# Fitting an antibody to the active-site face of thioredoxin

How do you grip a protein surface where greasy side chains, charges and exposed backbone lie side by side? Covering the hydrophobic parts is attractive, but every polar group buried along the way gives up its water and needs a new partner. Thioredoxin from Clostridium, a small redox protein, poses this problem around its active site.

The target sequence: MIQEINDKSFVNVISNSKKVVVVDFWATWCEPCKMIAPILEEIAGELKESLEIIKINDDKNREAVDKYGISNIPTMLIFKNGELQESLTGFNPKNKLKEVFSKYI

The starting antibody Fv: VH: EVQLQQSGAELVKPGASVKLSCKASGYTFTDDPMHWVKQRPGRGLEWIGRILPLFDLIKYNEKFKSKATLTVDKPSSTAYMQLSSLTSEDSAVYYCARMEFNGYGVLDYWGQGTTLTVSS VL: QAVVTQESALTTSPGETVTLTCRSSTGAIGGDIAANWVQEKPDHLFTGLIGGTSRRLPGVPARFSGSLIGNKAALTITGAQTEDEAIYFCALYSDFIFVFGGGTKLTVL

A model of the two together, with the target as the first chain:
Amino acid sequence: MIQEINDKSFVNVISNSKKVVVVDFWATWCEPCKMIAPILEEIAGELKESLEIIKINDDKNREAVDKYGISNIPTMLIFKNGELQESLTGFNPKNKLKEVFSKYI
Amino acid sequence: EVQLQQSGAELVKPGASVKLSCKASGYTFTDDPMHWVKQRPGRGLEWIGRILPLFDLIKYNEKFKSKATLTVDKPSSTAYMQLSSLTSEDSAVYYCARMEFNGYGVLDYWGQGTTLTVSS
Amino acid sequence: QAVVTQESALTTSPGETVTLTCRSSTGAIGGDIAANWVQEKPDHLFTGLIGGTSRRLPGVPARFSGSLIGNKAALTITGAQTEDEAIYFCALYSDFIFVFGGGTKLTVL
Repeated sequence: MIQEINDKSFVNVISNSKKVVVVDFWATWCEPCKMIAPILEEIAGELKESLEIIKINDDKNREAVDKYGISNIPTMLIFKNGELQESLTGFNPKNKLKEVFSKYI
Repeated sequence: EVQLQQSGAELVKPGASVKLSCKASGYTFTDDPMHWVKQRPGRGLEWIGRILPLFDLIKYNEKFKSKATLTVDKPSSTAYMQLSSLTSEDSAVYYCARMEFNGYGVLDYWGQGTTLTVSS
Repeated sequence: QAVVTQESALTTSPGETVTLTCRSSTGAIGGDIAANWVQEKPDHLFTGLIGGTSRRLPGVPARFSGSLIGNKAALTITGAQTEDEAIYFCALYSDFIFVFGGGTKLTVL
């Protein structure tokens, strides 16, 4: 089950992970976010030794949204060693998501 | 520039059917949902339904489920709405409107509207 | 079925700040419900202004902002201009469907 975080825990979670961290920006009313959620659960299970996927609600966490300039959802930010590596926007199929995430593991 | 060009005004008799069209340009037609909205004077706006062409996903307002049928023609980037068993209550201006699939849930671009008059 | 209630009409003057509100009969807006704002100008000219309750669309003037005030969604125009005279519809988006309010006619004198 992908863990949800908030503005208060954001920096601590990405800085303390020994894995690549993917942060999924989502909202409960967002249709493509709901379509991608089971795909992310599958990837999180398949790559669990190397990758952590977490989610943050766009509506409730304005500091993270503003800091990273989130302008559409879903948006995934990929962090390694606490530093942003890449941003992937919009709905994407499983193969594309795995390809992009695997570049950093 | 996103543009939605709707078909011209229709005058039809009660009991008939009509098919309204909405031709899209300026974006990738298949990637974003097309919505349909009804406007009657003094009655505000009513959402009819939407179709997402990429996945052939259709959702209707329950009020319109037996009245409207939404389809698309992907090669021509055209959305259609068929209205059946027409009555005077169906006389209205009908709009198509786009919502970005990966956006924030707003109908950002609208067609010019098609006036439908149902009269004996 | 949700009923979406808006002020029927408001009057303001150029340079003033005006706030339009939107309420759902089924409870608080936010969380699972996004409020959206659409402007209708004469001759059925509709444009989207605000999505996701507070996200201004590209090209929309900065004087327009969306927010939550208590249980309601709000559209605030800071420094209203004469061209802002229009009808403003609130649309609630939840479970991938829309429910529209009755619209607020804004007069700028």

All structures and binding outcomes here are computed, and none has been tested in an assay. Antibody residues carry HC or LC for heavy or light chain, numbered sequentially along each, while unprefixed residues belong to the target.

At the start, HC Y104, LC A34 and LC Y93 surround the target's W29. HC F55 and HC F101 cover M35 and F91, and HC N102 hydrogen-bonds to the backbone at I73 and F91. HC R50 forms a salt bridge with E31, as does LC R55 with D58. Each trial mutates the template, meaning the best design so far, and is compared with it.

## Around W29 and the hydrophobic patch

Trial 1 makes HC L57F and HC G105V, and predicted binding is weaker. In CDR-H2, the phenylalanine only grazes E31, as the leucine did. In CDR-H3, the valine turns a glancing contact with W29 into real packing, but LC Y93 loses its hold on that ring and HC F55 leaves F91. The added bulk may disturb neighbours that already fit.

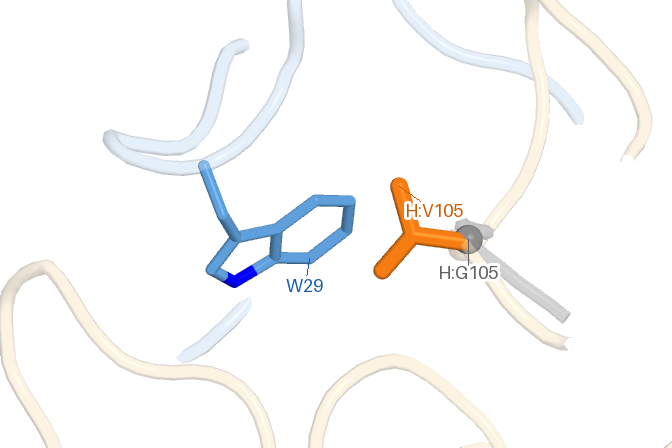
HC G105V beside W29, with the old side chain in gray, the new one in orange and target residues in blue. Each close-up shows one of several predicted models, with close polar atoms joined by dashes; the description keeps to bonds found in a majority of the models.

Trial 2, with LC S54W, LC R55D and LC Y93M, is predicted to impair binding severely. No reliable pose emerges, so only the old contacts can guide us. LC S54 merely brushed R62, whereas LC Y93 lay against W29 and LC R55 bound D58 and the I70 backbone. Aspartate would relieve the arginine's repulsion with R62, but would also face D58 with a like charge.

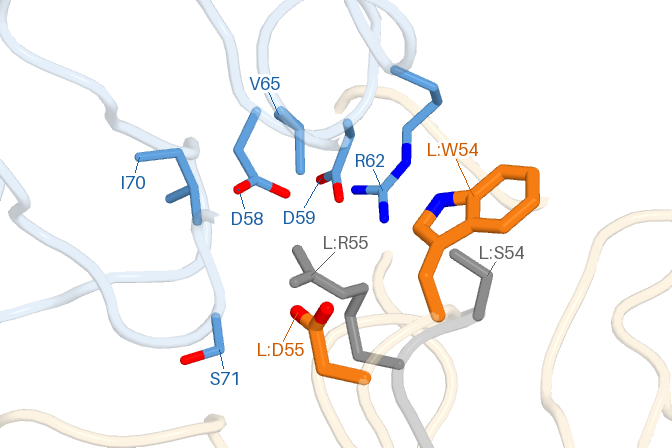
LC R55D and LC S54W near D58, D59, R62 and I70.

In trial 3, HC F101V, HC G103D and LC D32N score far below the template, and the model cannot place the antibody with confidence. Valine is probably too short to replace a ring spanning E31, P32, M35 and F91. Aspartate adds charge where glycine skimmed W29 and I73, and the LC mutation alters a hydrogen-bond partner of T28.

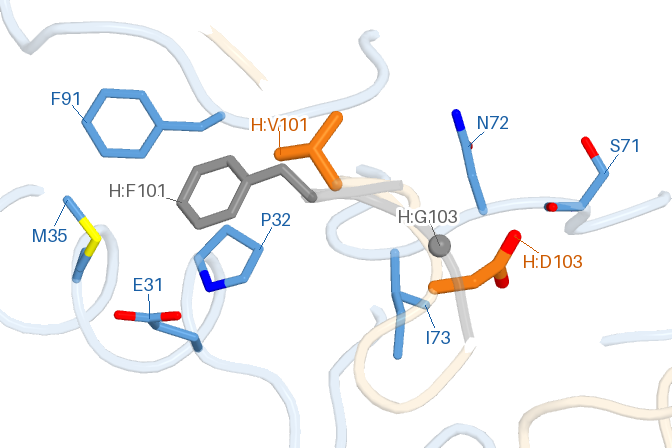
HC F101V and HC G103D, laid onto the earlier pose, near E31, P32, M35, I73 and F91.

Trial 4 pairs HC Y104H with LC Y93F. Predicted affinity is much lower, with no dependable structure. Both tyrosines packed on W29, and HC Y104 also lay along S71 to I73 while hydrogen-bonding to D58. Histidine may be too short for both jobs, though the missing LC hydroxyl could matter too.

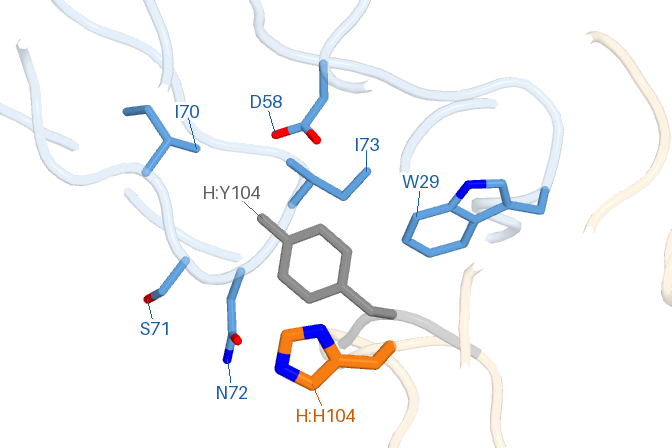
HC Y104H among W29, D58, S71, N72 and I73.

## The edge at T28 and K60

Trial 5 combines HC G105S and LC G31D, which are predicted to improve binding. The serine packs against W29, which glycine hardly reached. The aspartate in CDR-L1 keeps the backbone hydrogen bond to T28 and adds packing and a salt bridge with K60, although LC D32 loses its own bond to T28. Valine at HC 105 also reached W29, so that contact alone guarantees nothing; the smaller serine or the new charge pair may make the difference. Both mutations enter the template.

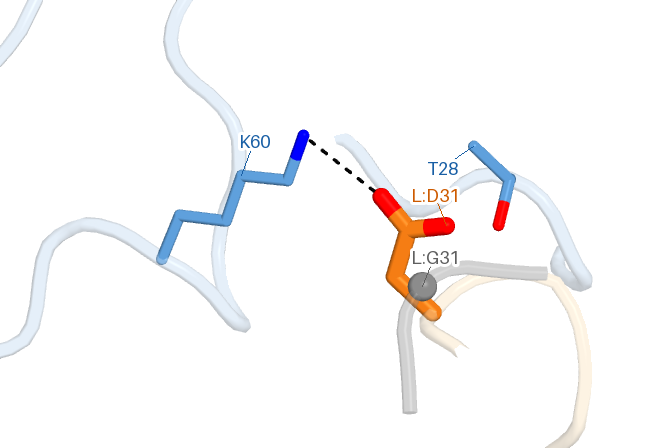
LC G31D with T28 and K60.

## CDR-H3 and CDR-L3 on the helix from E31 to M35

With HC F101L and HC G103P, trial 6 is expected to reduce affinity sharply, and the pose becomes uncertain. Leucine stays hydrophobic but lacks the flat face that covered E31, P32 and M35. Proline restricts the backbone where glycine, next to W29 and I73, allowed unusual angles. Either could unsettle the loop.

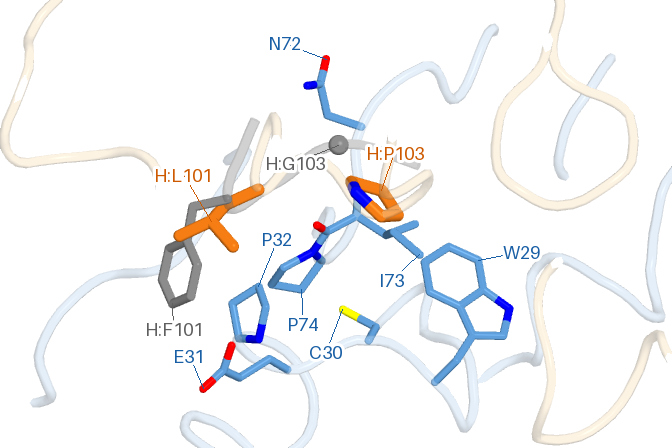
HC F101L and HC G103P, laid onto the earlier pose, near W29, E31, P32 and I73.

Trial 7 introduces HC F101S, HC G103A and LC F96T, and predicted binding is far weaker. No convincing complex forms. Two rings that rested on the helix, including LC F96 against E31 and K34, give way to small polar groups. That probably leaves the helix poorly covered, and it obscures any effect of the alanine.

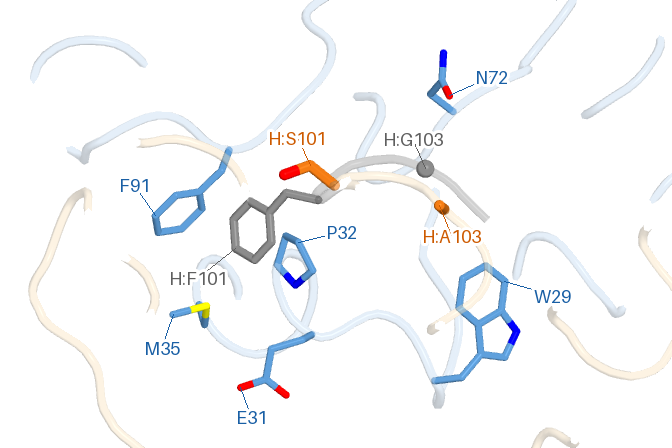
HC F101S and HC G103A near W29, E31, P32, M35 and F91.

HC F101Q and LC F96M, in trial 8, score far below the template and yield no trustworthy pose. The same rings are replaced, now by longer, flexible chains, with HC G103 untouched. This suggests that reach cannot substitute for an aromatic surface in at least one of the two positions.

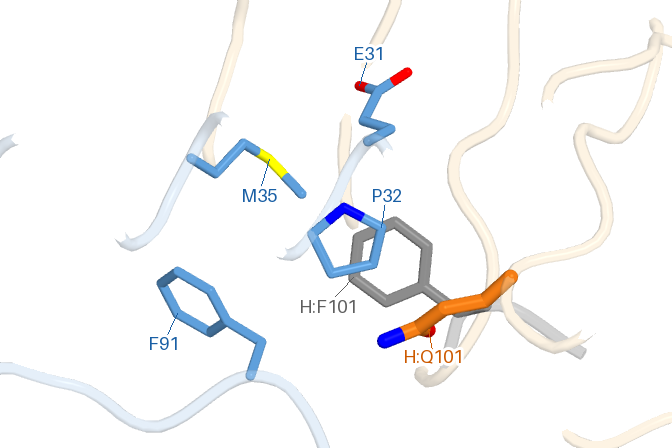
HC F101Q facing E31, P32, M35 and F91.

## The rim near E31 and N72

Trial 9 brings in HC L57M, HC E100R and LC D95E, and predicted affinity is higher. HC E100 had no steady contact, while the arginine hydrogen-bonds to N72, from which HC Y104 withdraws. The methionine adds a light touch on M35 to the one on E31, and LC 95 stays out of contact. The new hydrogen bond is a plausible cause, as is a more positive loop facing acidic residues, but neither is isolated. All three mutations are kept.

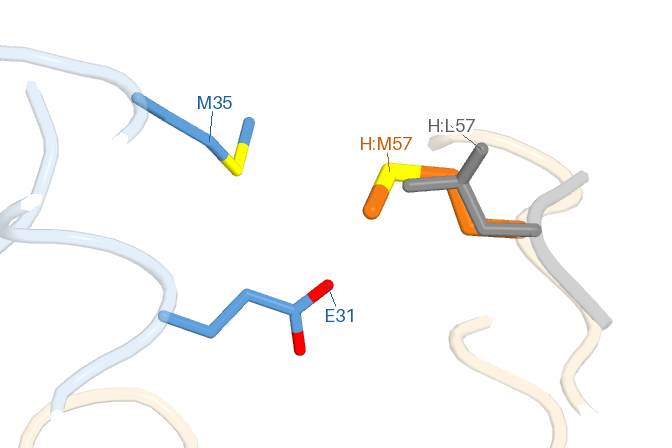
HC L57M beside E31 and M35.

Trial 10 makes HC M57E and HC G103S, a pair predicted to impair binding. The glutamate gives up the touch on M35 and puts negative charge near E31, a likely penalty. The serine extends glycine's faint contacts to S71 and N72, and HC Y104 gains a hydrogen bond to the I70 backbone. A small side chain can therefore fit at HC 103 in the model, though nothing shows that it helps.

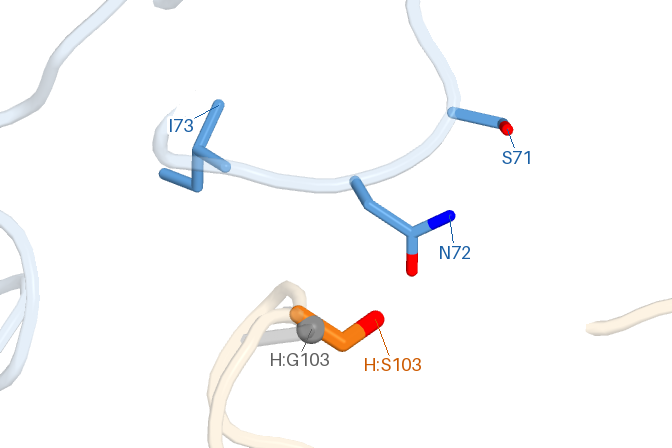
HC G103S alongside S71, N72 and I73.

## The helix and the backbone at I73 and F91

For trial 11, HC F101Y and LC F96W, predicted binding is much weaker, with no well-defined pose. Both residues remain aromatic, so that property is not enough. The hydroxyl may lack room or a partner near P32 and M35, or tryptophan may be too large against E31 and K34.

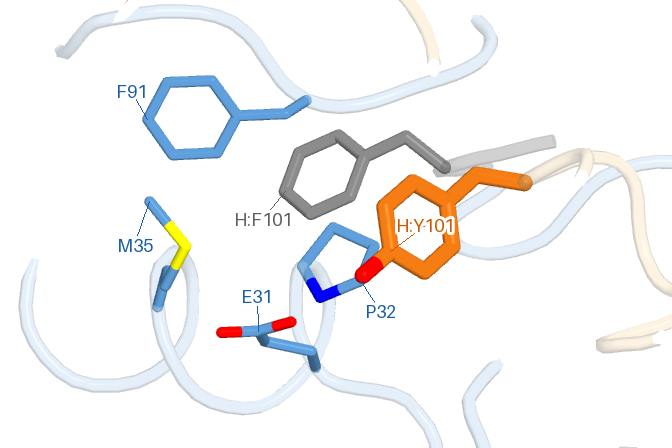
HC F101Y, laid onto the earlier pose, with E31, P32, M35 and F91.

Trial 12 tries HC N102W and LC F96N, which are expected to reduce affinity greatly. The model finds no credible arrangement. HC N102 sat against G90, bonding to I73 through its backbone and to the backbone of F91 as well. Tryptophan probably cannot fit so close to the target's main chain, while the LC asparagine removes the ring from E31 and K34.

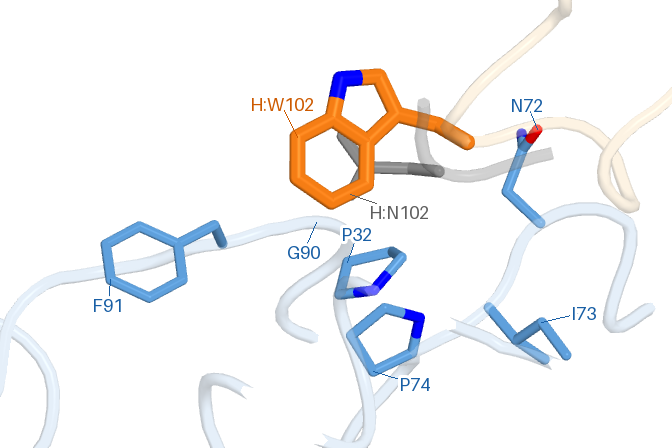
HC N102W near P32, I73, P74, G90 and F91.

In trial 13, HC N102R, HC G103M and LC R55I score far below the template, leaving the pose unresolved. Two long side chains replace compact residues next to I73, where crowding seems likely. Isoleucine, meanwhile, can supply neither the arginine's salt bridge to D58 nor its hydrogen bond to I70.

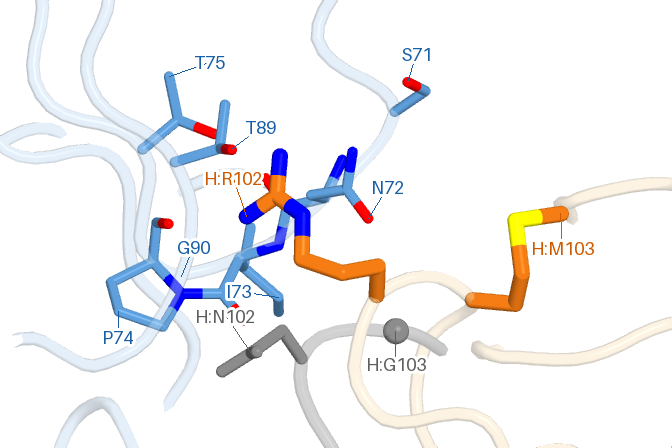
HC N102R and HC G103M, laid onto the earlier pose, near N72, I73, P74 and G90.

## The light chain at D59 and K60

Trial 14 makes LC D31H and LC G52I, and predicted affinity is far lower. The histidine rests on D59, giving up the K60 salt bridge and the backbone bond to T28. Isoleucine presses on W29, which the CDR-L2 glycine only skimmed. HC S105 loses W29, and HC Y104 replaces LC R55 at the I70 backbone. LC R55 gains a salt bridge to D59 and LC F96 reaches C30, but these additions apparently fail to offset the losses.

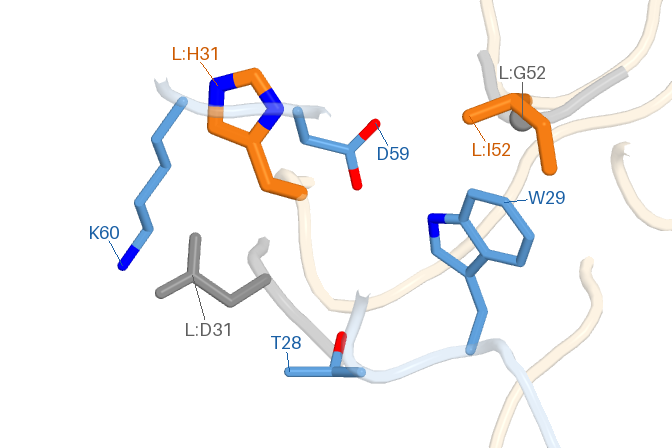
LC D31H and LC G52I with T28, W29, D59 and K60.

HC F101Y and LC G52N, in trial 15, are predicted to impair binding heavily, and the antibody shifts on the target. The asparagine hydrogen-bonds to D59, which also pairs with LC R55. The tyrosine leaves E31 and M35 to lie on W29, C30 and P32, and its backbone takes over the bond to I73. HC N102 loses its contacts with I73, G90 and F91, which may be the main cost.

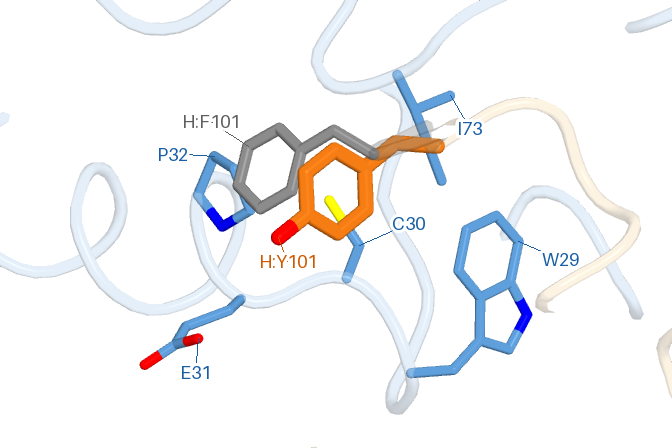
HC F101Y with W29, C30, P32 and I73, the old binder laid onto the new pose.

## Behind the contact residues

Trial 16 pairs HC P33N with LC F98Y, and predicted binding is stronger. Neither position, in CDR-H1 and CDR-L3 respectively, steadily touches the target before or after. Elsewhere, HC F101 trades E31 for F91 and LC D32 packs on T28, while LC D31 loses its backbone bond there. The loops may settle differently, but the contacts do not clearly explain the gain. Both mutations join the template.

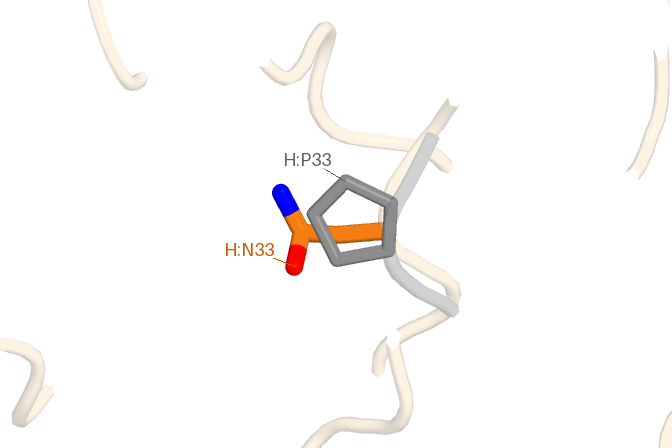
HC P33N, with no target residue close enough to be drawn.

## The contacts at D58 and M35

Trial 17, with HC F55Q, HC Y104L and LC R55M, scores far below the template and gives no reliable complex. Glutamine puts a polar group where a ring covered M35 and F91. Leucine offers less surface to W29 than tyrosine, and neither it nor methionine can reproduce the polar bonds to D58.

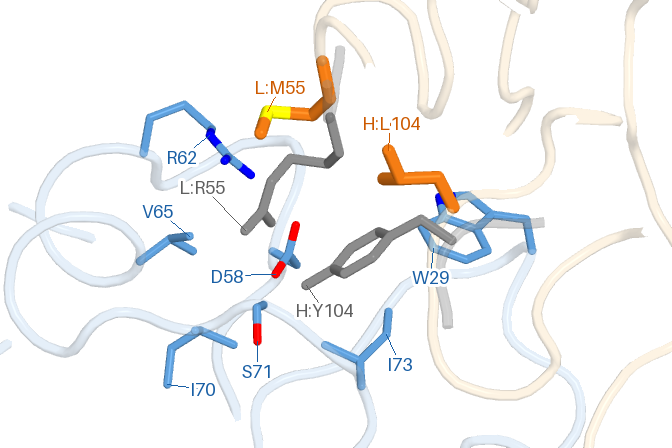
HC Y104L and LC R55M near W29, D58, I70 and I73.

## What this target wants

The best design comes from trial 16, and its predicted binding is far stronger than at the start. It carries HC P33N, HC L57M, HC E100R and HC G105S, plus LC G31D, LC D95E and LC F98Y.

Its sequence: VH: EVQLQQSGAELVKPGASVKLSCKASGYTFTDDNMHWVKQRPGRGLEWIGRILPLFDMIKYNEKFKSKATLTVDKPSSTAYMQLSSLTSEDSAVYYCARMRFNGYSVLDYWGQGTTLTVSS VL: QAVVTQESALTTSPGETVTLTCRSSTGAIGDDIAANWVQEKPDHLFTGLIGGTSRRLPGVPARFSGSLIGNKAALTITGAQTEDEAIYFCALYSEFIYVFGGGTKLTVL

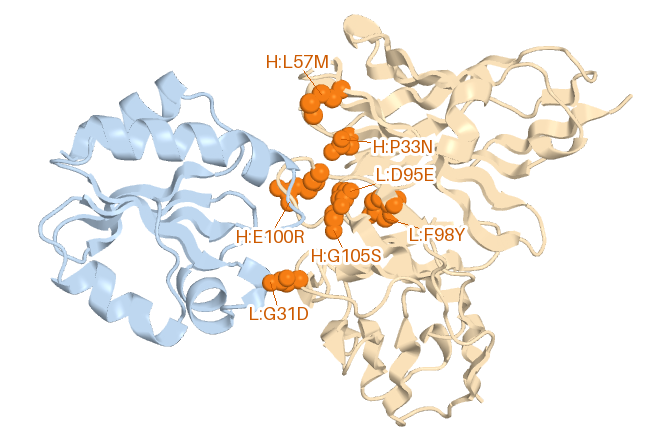
The final complex, with the target in pale blue, the binder in pale orange and side chains that differ from the start as orange spheres.

Every trial changed several residues, so lessons about single positions are inferences. The predictions favor keeping the aromatic core: HC Y104 and LC Y93 on W29, HC F55 and HC F101 on the M35 and F91 patch, and LC F96 against E31 and K34. They also favor a compact asparagine at HC 102 to meet the target's backbone, and small residues near W29: glycine at HC 103 and LC 52, and serine at HC 105.

Around that core, they favor complementary polar groups, with arginines at HC 50, LC 55 and HC 100 for E31, D58 and N72, and aspartate at LC 31 for K60. At HC 57, flexible, neutral methionine suits the rim. Avoid acids facing E31 or D58, extra bulk beside W29 or I73, and even conservative swaps of the core rings. Gains in predicted affinity come with changes around the core that leave its residues in place.